Interviewer: The target is the arsenical resistance operon repressor from Actinomycetes, with this sequence: MSEDVTIATRQRRTKAPGDADCGTDPLCCVPLGDAGFTEADAERVANVLKAMGDPARVRVLALIRGALSGEVCVGELVEPLGLSQPTVSHHLRVMTEAGLLRRERRGSWAWYSINADRLAEIRTLLA

The starting minibinder is: SEVEELFDFSVLDEDIDDFERQMKIMRQMYKIYRKMGAENWEEIERFWEKHFGDSGMSFERMMRMAEKIFGNDPNIDQ

Co-folded model of the target and the binder:
């Protein structure tokens, strides 16, 4: 973090910090996090947050988080969620397409785990 | 084996999603277990490992799920 202050302004010829718009306000030039956070990053994070914005999908996250192996198959979600098959399938698809979950097929079985990189992005943004 | 004669393998080729396929597989395994009885556990387990051993799902773990899902279903034998 501290080592990137001068780099954060390099993508073009940059104005000096405190140039006309920073004046004497000590908070005017405080960097807003990592200068590399783009519109694409915001869209990706927003998509993950939208995928989390459902009580059933939060419960899915809790169930996967509680699994000792860090992953579950589809069948392990049926009883705890008490939801219909089409509904569980819908939630898993939404969460996987948003990047919130990873899906891995092993033979005839699909396994789901939390995408830790996406959660790390959210944690960093909100820290 | 008797399990192979009872198991309907067509479920593996159906155009259905992963969740529905897994549920159908587990339902069949549970019904087979109920029909053959606990004394045949090892035979049914060998069938599972032969056909689904690459799944990462042990027979014991699968049967625990099936018991929770289907153990109180009065229509399971339909």
């Amino acid at each position: 973090m501290s080592e990137d202050v001068t780099i954060a302004t390099r993508q073009r010829r940059t104005k000096a910090p405190g140039d006309a718009d920073c004046g004497t306000d000590p908070l005017c030039c405080v960097p807003l996090g990592d200068a590399g956070f783009t519109e694409a990053d915001a869209e990706r994070v927003a998509n993950v947050l939208k995928a989390m914005g459902d009580p059933a999908r939060v419960r899915v996250l809790a169930l996967i988080r509680g699994a000792l192996s860090g992953e579950v198959c589809v069948g392990e979600l049926v009883e705890p969620l008490g939801l219909s098959q089409p509904t569980v399938s819908h939630h898993l698809r939404v969460m996987t397409e948003a990047g919130l979950l990873r899906r891995e097929r092993r033979g005839s079985w699909a396994w789901y785990s939390i995408n830790a990189d996406r959660l790390a992005e959210i944690r960093t943004l909100l820290a | 084996s008797e399990v192979e004669e009872l198991f309907d393998f067509s479920v593996l080729d159906e155009d259905i999603d992963d969740f529905e396929r897994q549920m159908k597989i587990m339902r069949q395994m549970y019904k087979i277990y109920r029909k053959m009885g606990a004394e045949n556990w090892e035979e049914i387990e060998r069938f599972w490992e032969k056909h689904f051993g690459d799944s990462g799902m042990s027979f014991e773990r699968m049967m625990r799920m099936a018991e929770k899902i289907f153990g109180n279903d009065p229509n399971i034998d339909q």

Designer: Every structure and binding verdict here is computed, not measured.

Interviewer: The first trial is G56W, at a binder loop glycine that only grazes the target's W111. How does it affect recognition of the target?

Designer: Predicted recognition suffers, so the starting design remains the running best. There is no reliable placement of this variant on the target. Glycine allows backbone shapes that other residues resist, so tryptophan may strain the loop or simply crowd it.

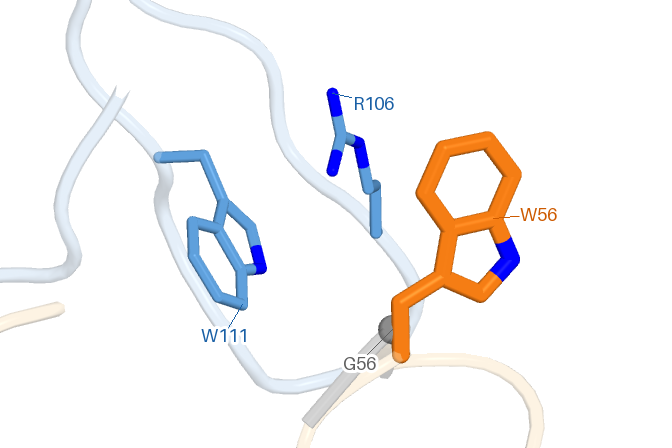
G56W beside the target's R106 and W111, with the old side chain gray, the new one orange and target residues blue. Dashes in these pictures mark polar contacts in a single prediction; a bond that most other predictions lack is treated as absent in the text.

Interviewer: In helix 3, the binder's Q22 hydrogen-bonds to the backbone of the target's V74 and rests against V74 and W109. Should I prioritize Q22R when choosing binders to make?

Designer: No, deprioritize it; predicted binding falls sharply. The new contacts are uncertain, but a long, positive side chain may fit poorly beside a target segment that already carries R103, R105 and R106.

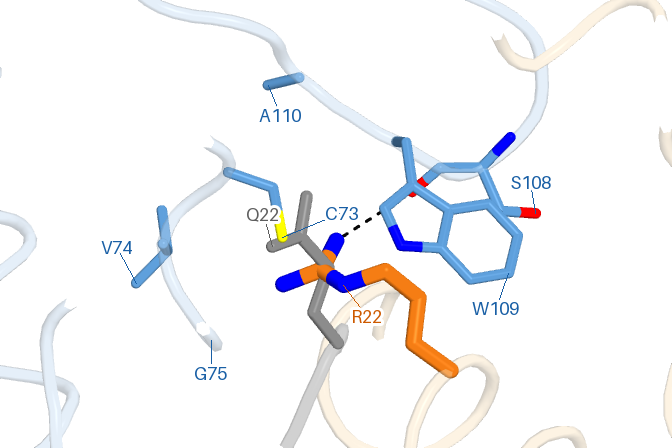
Q22R with the target's V74, W109 and A110.

Interviewer: The binder's I25, in the same helix, lies against the target's W109. Assess whether I25K damages binding.

Designer: It does; modelled binding suffers. No dependable bound arrangement emerges. I infer that the tryptophan ring is better served by a compact hydrophobic neighbour than by a flexible, charged one.

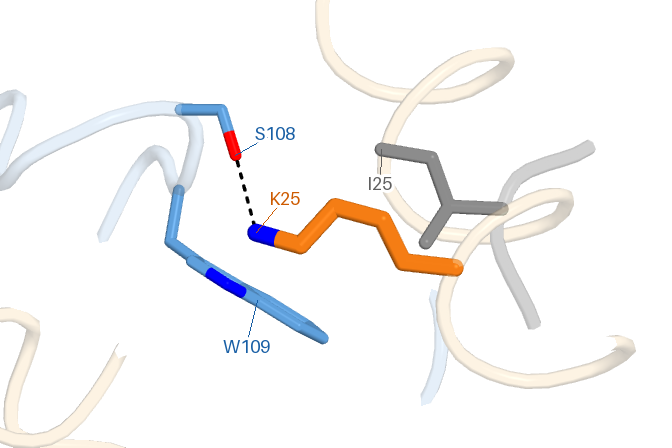
I25K with the target's S108 and W109.

Interviewer: The binder's D13, in helix 2, has no lasting target contact, while its R61, in helix 5, forms a salt bridge with the target's E76 and touches W111. What do D13E and R61Q together do to recognition?

Designer: It looks essentially the same in the prediction, and neither change is kept. Neither new residue holds a contact with the target, which suggests that the salt bridge is dispensable in this setting.

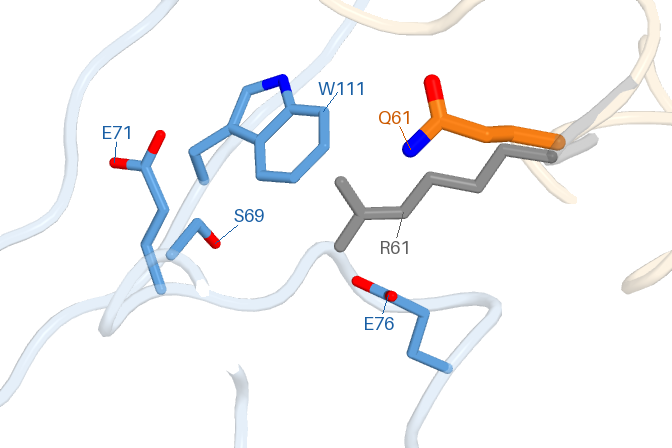
R61Q with the target's E71, E76 and W111.

Interviewer: The binder's loop residue M57 touches the target's C73, W109 and W111, and its M65, in helix 5, meets the target's C73, G75 and E76. Should I prioritize M57S with M65Y?

Designer: No; expected binding drops a long way, leaving no trustworthy structure. Serine may remove hydrophobic cover from the tryptophans, and rigid tyrosine may not fit where methionine bends. Either change, or both, could be responsible.

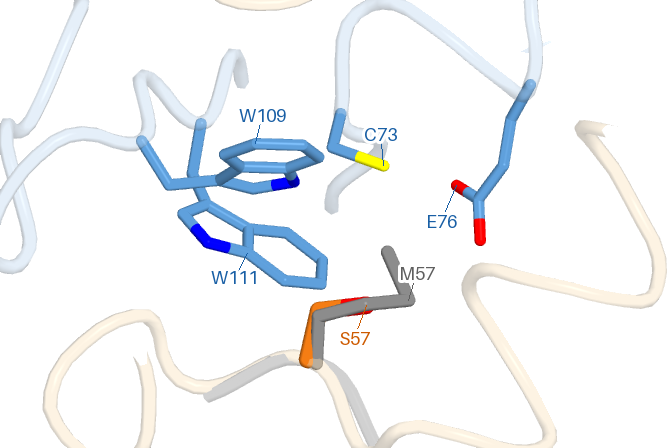
M57S with the target's C73, W109 and W111.

Interviewer: The binder's K68, in helix 5, makes no consistent contact with the target. Assess whether K68Y damages binding.

Designer: It does; computed binding weakens. The tyrosine's position is uncertain, and with no established contact to lose, the interface doesn't explain the result.

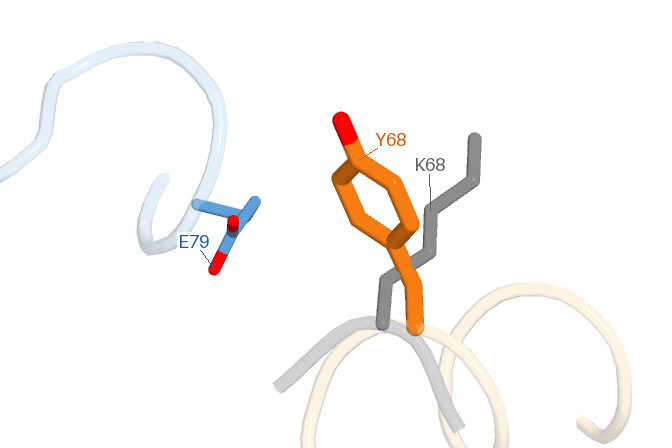
K68Y with the target's E79.

Interviewer: In helix 3, the binder's F19 sits against the target's V74, V78, Q85 and V88. Could you help me understand how F19M affects recognition?

Designer: Predicted recognition is about the same, so phenylalanine stays. Methionine keeps the target's V74 and reaches S89 while giving up the other contacts. The aromatic ring apparently isn't essential here.

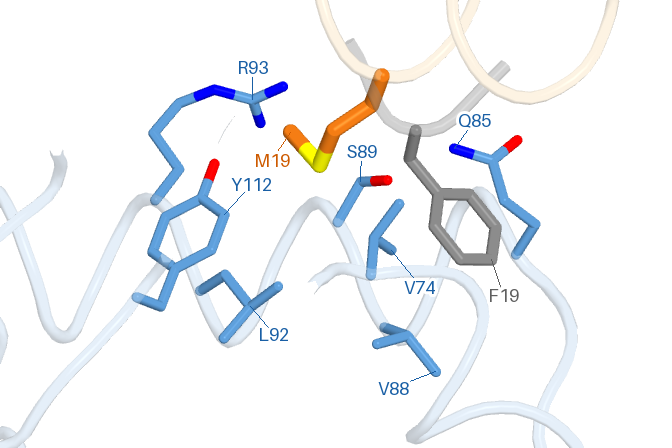
F19M with the target's V74, Q85, V88 and S89.

Interviewer: The next trial pairs Q22Y with S55I. The binder's Q22 meets the target's V74 and W109, and its loop residue S55 touches the target's W109 and hydrogen-bonds through its backbone to W111. Is this pair a priority?

Designer: No; modelled binding falls steeply, and the binder can't be placed with confidence. Tyrosine may be too bulky for glutamine's space, and branched isoleucine could distort the loop, but the effects can't be separated.

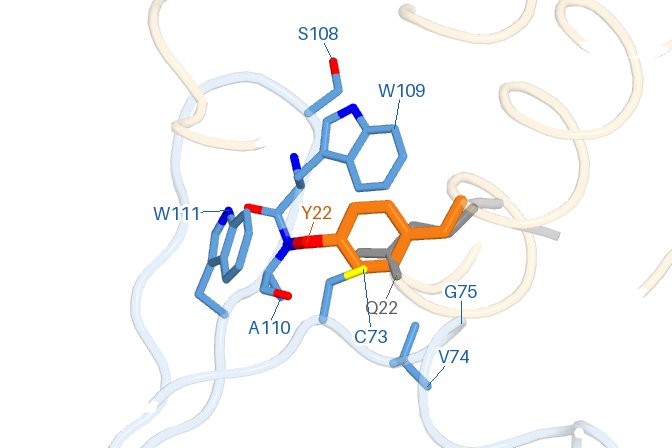
Q22Y with the target's V74, W109 and W111.

Interviewer: The binder's F52, in helix 4, leans on the target's S108, and its R61 engages the target's E76 and W111. Assess whether F52V with R61M damages binding.

Designer: It does; predicted binding suffers, with no clear bound structure. Losing the arginine is tolerated in the trial containing R61Q, so the missing salt bridge alone is an unlikely explanation. These particular replacements, or their combination, may be the trouble.

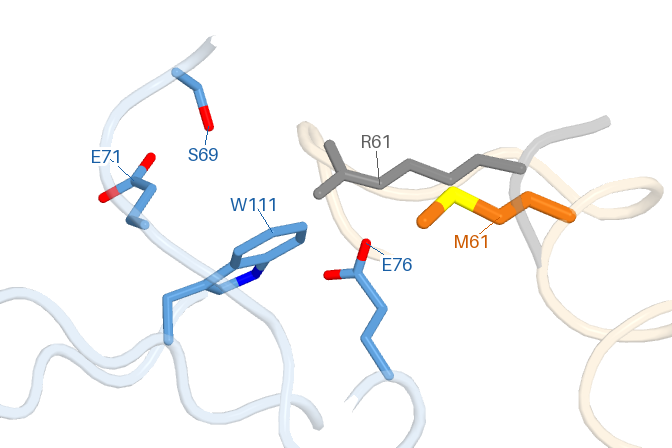
R61M with the target's E71, E76 and W111.

Interviewer: Back at the binder's K68, which has no regular partner on the target, what does K68L do to recognition?

Designer: Recognition is predicted to suffer. Leucine's contacts can't be read reliably, so the cause is as unclear as it is for tyrosine.

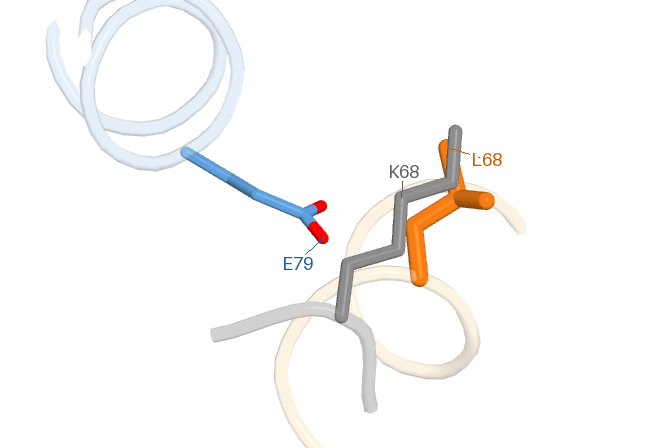
K68L with the target's E79.

Interviewer: Now Q22Y comes with R61H, replacing the binder's glutamine by the target's V74 and W109, and its arginine by the target's E76 and W111. Should I prioritize that?

Designer: No; computed binding falls, and the complex is again uncertain. Both trials containing Q22Y lose ground, which hints that a large ring fits poorly there, though neither tests it alone.

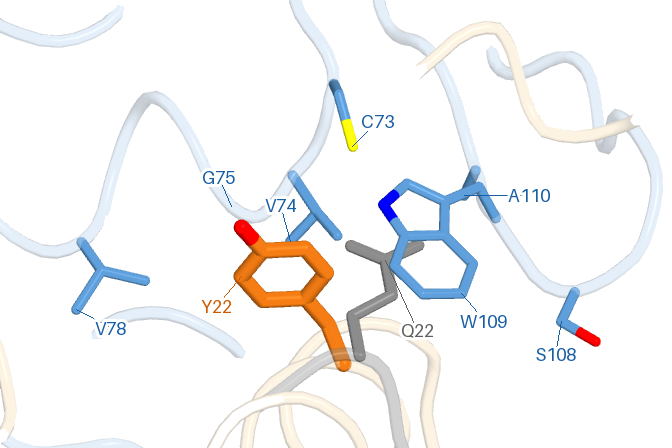
Q22Y with the target's V74, V78 and W109.

Interviewer: Assess whether F52A with K68V damages binding. The binder's F52 touches the target's S108, while its K68 has no settled contact.

Designer: It doesn't; predicted binding is stable, and the starting design is still the running best. The alanine loses touch with the target, while the valine meets the target's E79. The binder's M65 shifts from the target's C73 to W109, its D18 loses the salt bridge to the target's R103, and its R21 no longer sits near the like charge of the target's R105. These gains and losses may cancel.

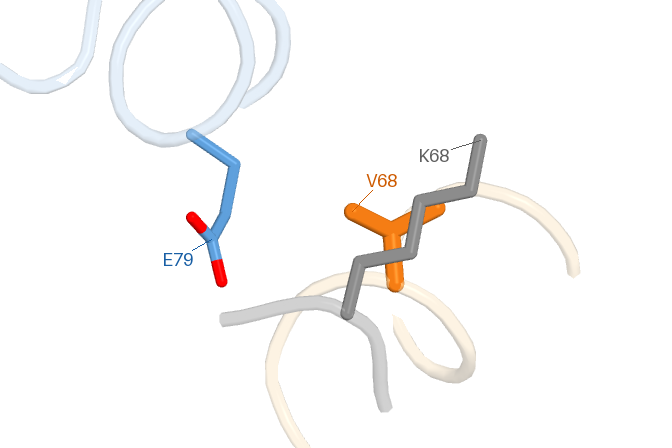
K68V with the target's E79.

Interviewer: The binder's Q22 hydrogen-bonds to the target's V74 backbone and touches W109, while its E60, in helix 5, has no persistent contact. How do Q22E and E60K together affect recognition?

Designer: Predicted recognition improves greatly, and this becomes the running best, with both changes carried forward. The glutamate stays against the target's W109 but hydrogen-bonds to the backbone of A110 instead of V74. The lysine finds no steady partner, and the binder's M57 lets go of the target's C73.

Glutamate is about glutamine's size, accepts hydrogen bonds well and may suit this arginine-rich part of the target. That makes it a plausible contributor, but E60K could also help through helix stability or overall charge, and neither change is isolated.

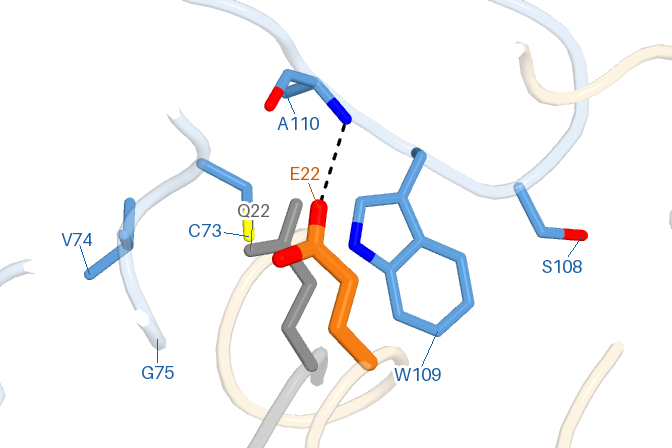
Q22E with the target's V74, W109 and A110.

Interviewer: In this running best, the binder's F19 touches the target's V74 and Q85. Should I prioritize F19D?

Designer: Yes, prioritize it; predicted binding rises, and F19D joins the running best. Aspartate sits against the target's V74 and S89 and hydrogen-bonds to S89 and Y112. Elsewhere, the binder's K68 reaches the target's E79, and its D18 loses contact with the target's A110. The likely gain is that a carboxylate can pair with serine and tyrosine hydroxyls, which phenylalanine and methionine do poorly.

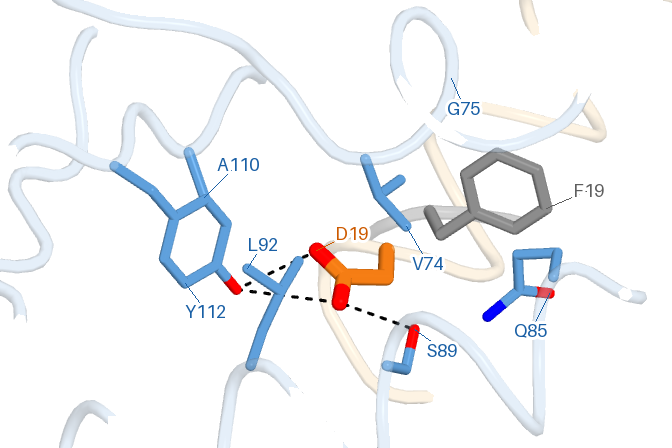
F19D with the target's V74, S89 and Y112.

Interviewer: The binder's F52 still rests on the target's S108. Assess whether F52Y damages binding.

Designer: It doesn't; modelled binding holds steady, and the change isn't kept. Tyrosine makes the same contact, so its hydroxyl seems to add little.

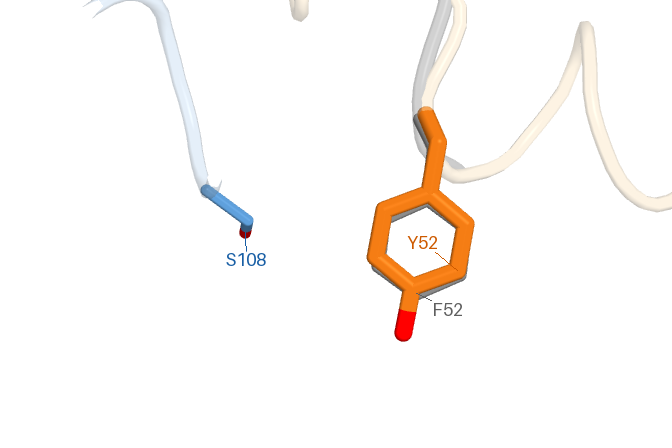
F52Y with the target's S108.

Interviewer: In helix 4, the binder's W48 lies against the target's W109. What is the effect of W48V on recognition?

Designer: Computed recognition looks essentially the same, so the running best keeps its tryptophan. Valine has no lasting target contact. However, the target's W109 gains a hydrogen bond from the binder's E22 and contact with its F52, and the binder's S55 hydrogen-bonds to the backbone of the target's R106. Those adjustments may compensate for the missing ring.

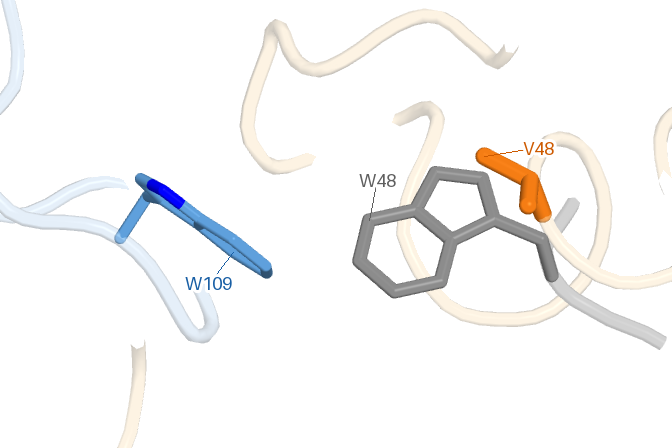
W48V with the target's W109.

Interviewer: The binder's loop residue D54 just brushes the target's R106 and G107. Should I prioritize D54E?

Designer: There's no particular reason to; expected binding is about unchanged, and aspartate stays. The longer glutamate settles against the target's G107, but that contact apparently offers little.

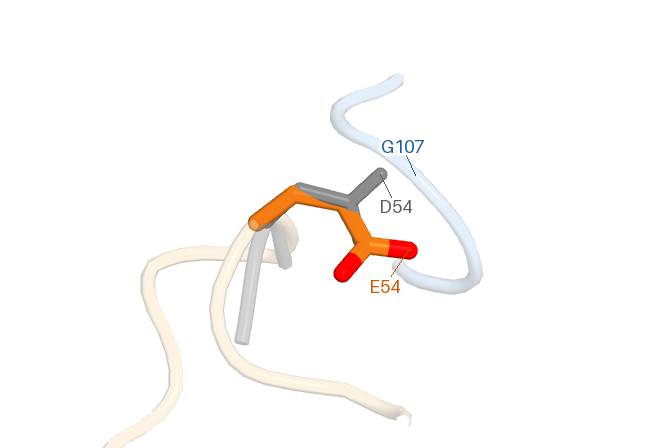
D54E with the target's G107.

Interviewer: Assess whether F52W, which enlarges the binder's ring beside the target's S108, damages binding.

Designer: It doesn't; predicted binding is stable, and the running best stands. Tryptophan hydrogen-bonds to the target's S108 and touches W109, while the binder's M57 regains the target's C73. The added contacts bring no clear benefit, perhaps because this position contributes little to begin with.

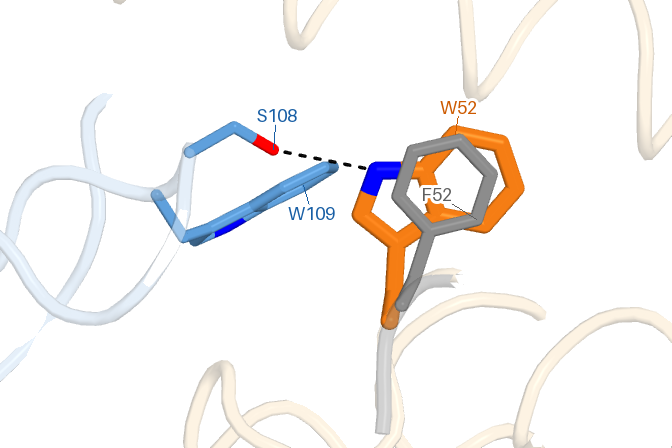
F52W with the target's S108 and W109.

Interviewer: Which design is best overall?

Designer: The one carrying F19D, Q22E and E60K. It is predicted to bind far better than the start, with a confidently modelled interface. Its sequence is: SEVEELFDFSVLDEDIDDDEREMKIMRQMYKIYRKMGAENWEEIERFWEKHFGDSGMSFKRMMRMAEKIFGNDPNIDQ

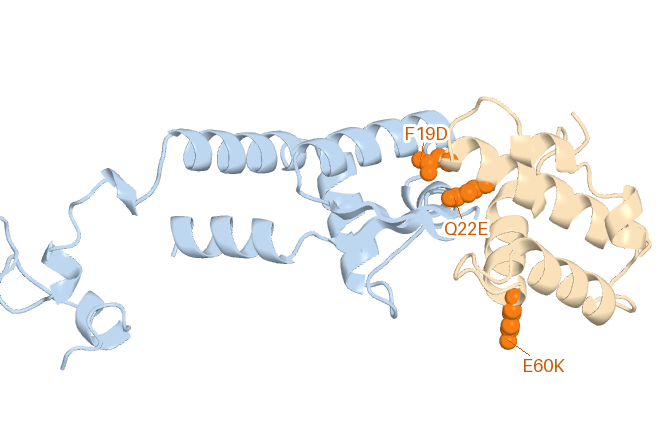
The whole final complex, with the target pale blue, the binder pale orange and the side chains changed by F19D, Q22E and E60K as orange spheres.

Interviewer: What does this target want from a binder?

Designer: The predictions favor acidic side chains on the binder's helix 3. Its D18 forms salt bridges with the target's R103 and R105, its D19 hydrogen-bonds to the target's S89 and Y112, and its E22 reaches the backbone of the target's A110. Aspartate at 19 has support on its own, whereas glutamate at 22 shares its evidence with E60K.

They also favor hydrophobic cover for the target's W109 and W111. The binder's I25, M26, W48 and M57 surround the first, and its M57 and R61 meet the second. The binder's S55 adds a backbone hydrogen bond there, and its M65 lies across the target's C73, G75 and E76. Not every contact seems essential: binder position 48 tolerates valine, 52 accepts other aromatic rings, and 61 takes glutamine alongside D13E.

The predictions argue against arginine at binder position 22, lysine at 25, tryptophan at 56, and tyrosine or leucine at 68. From paired changes only, they also caution against tyrosine at 22 with either S55I or R61H, M57S with M65Y, and F52V with R61M. Overall, they favor keeping the packing around the target's tryptophans while placing compact acidic side chains where it offers hydrogen-bond donors and positive charge.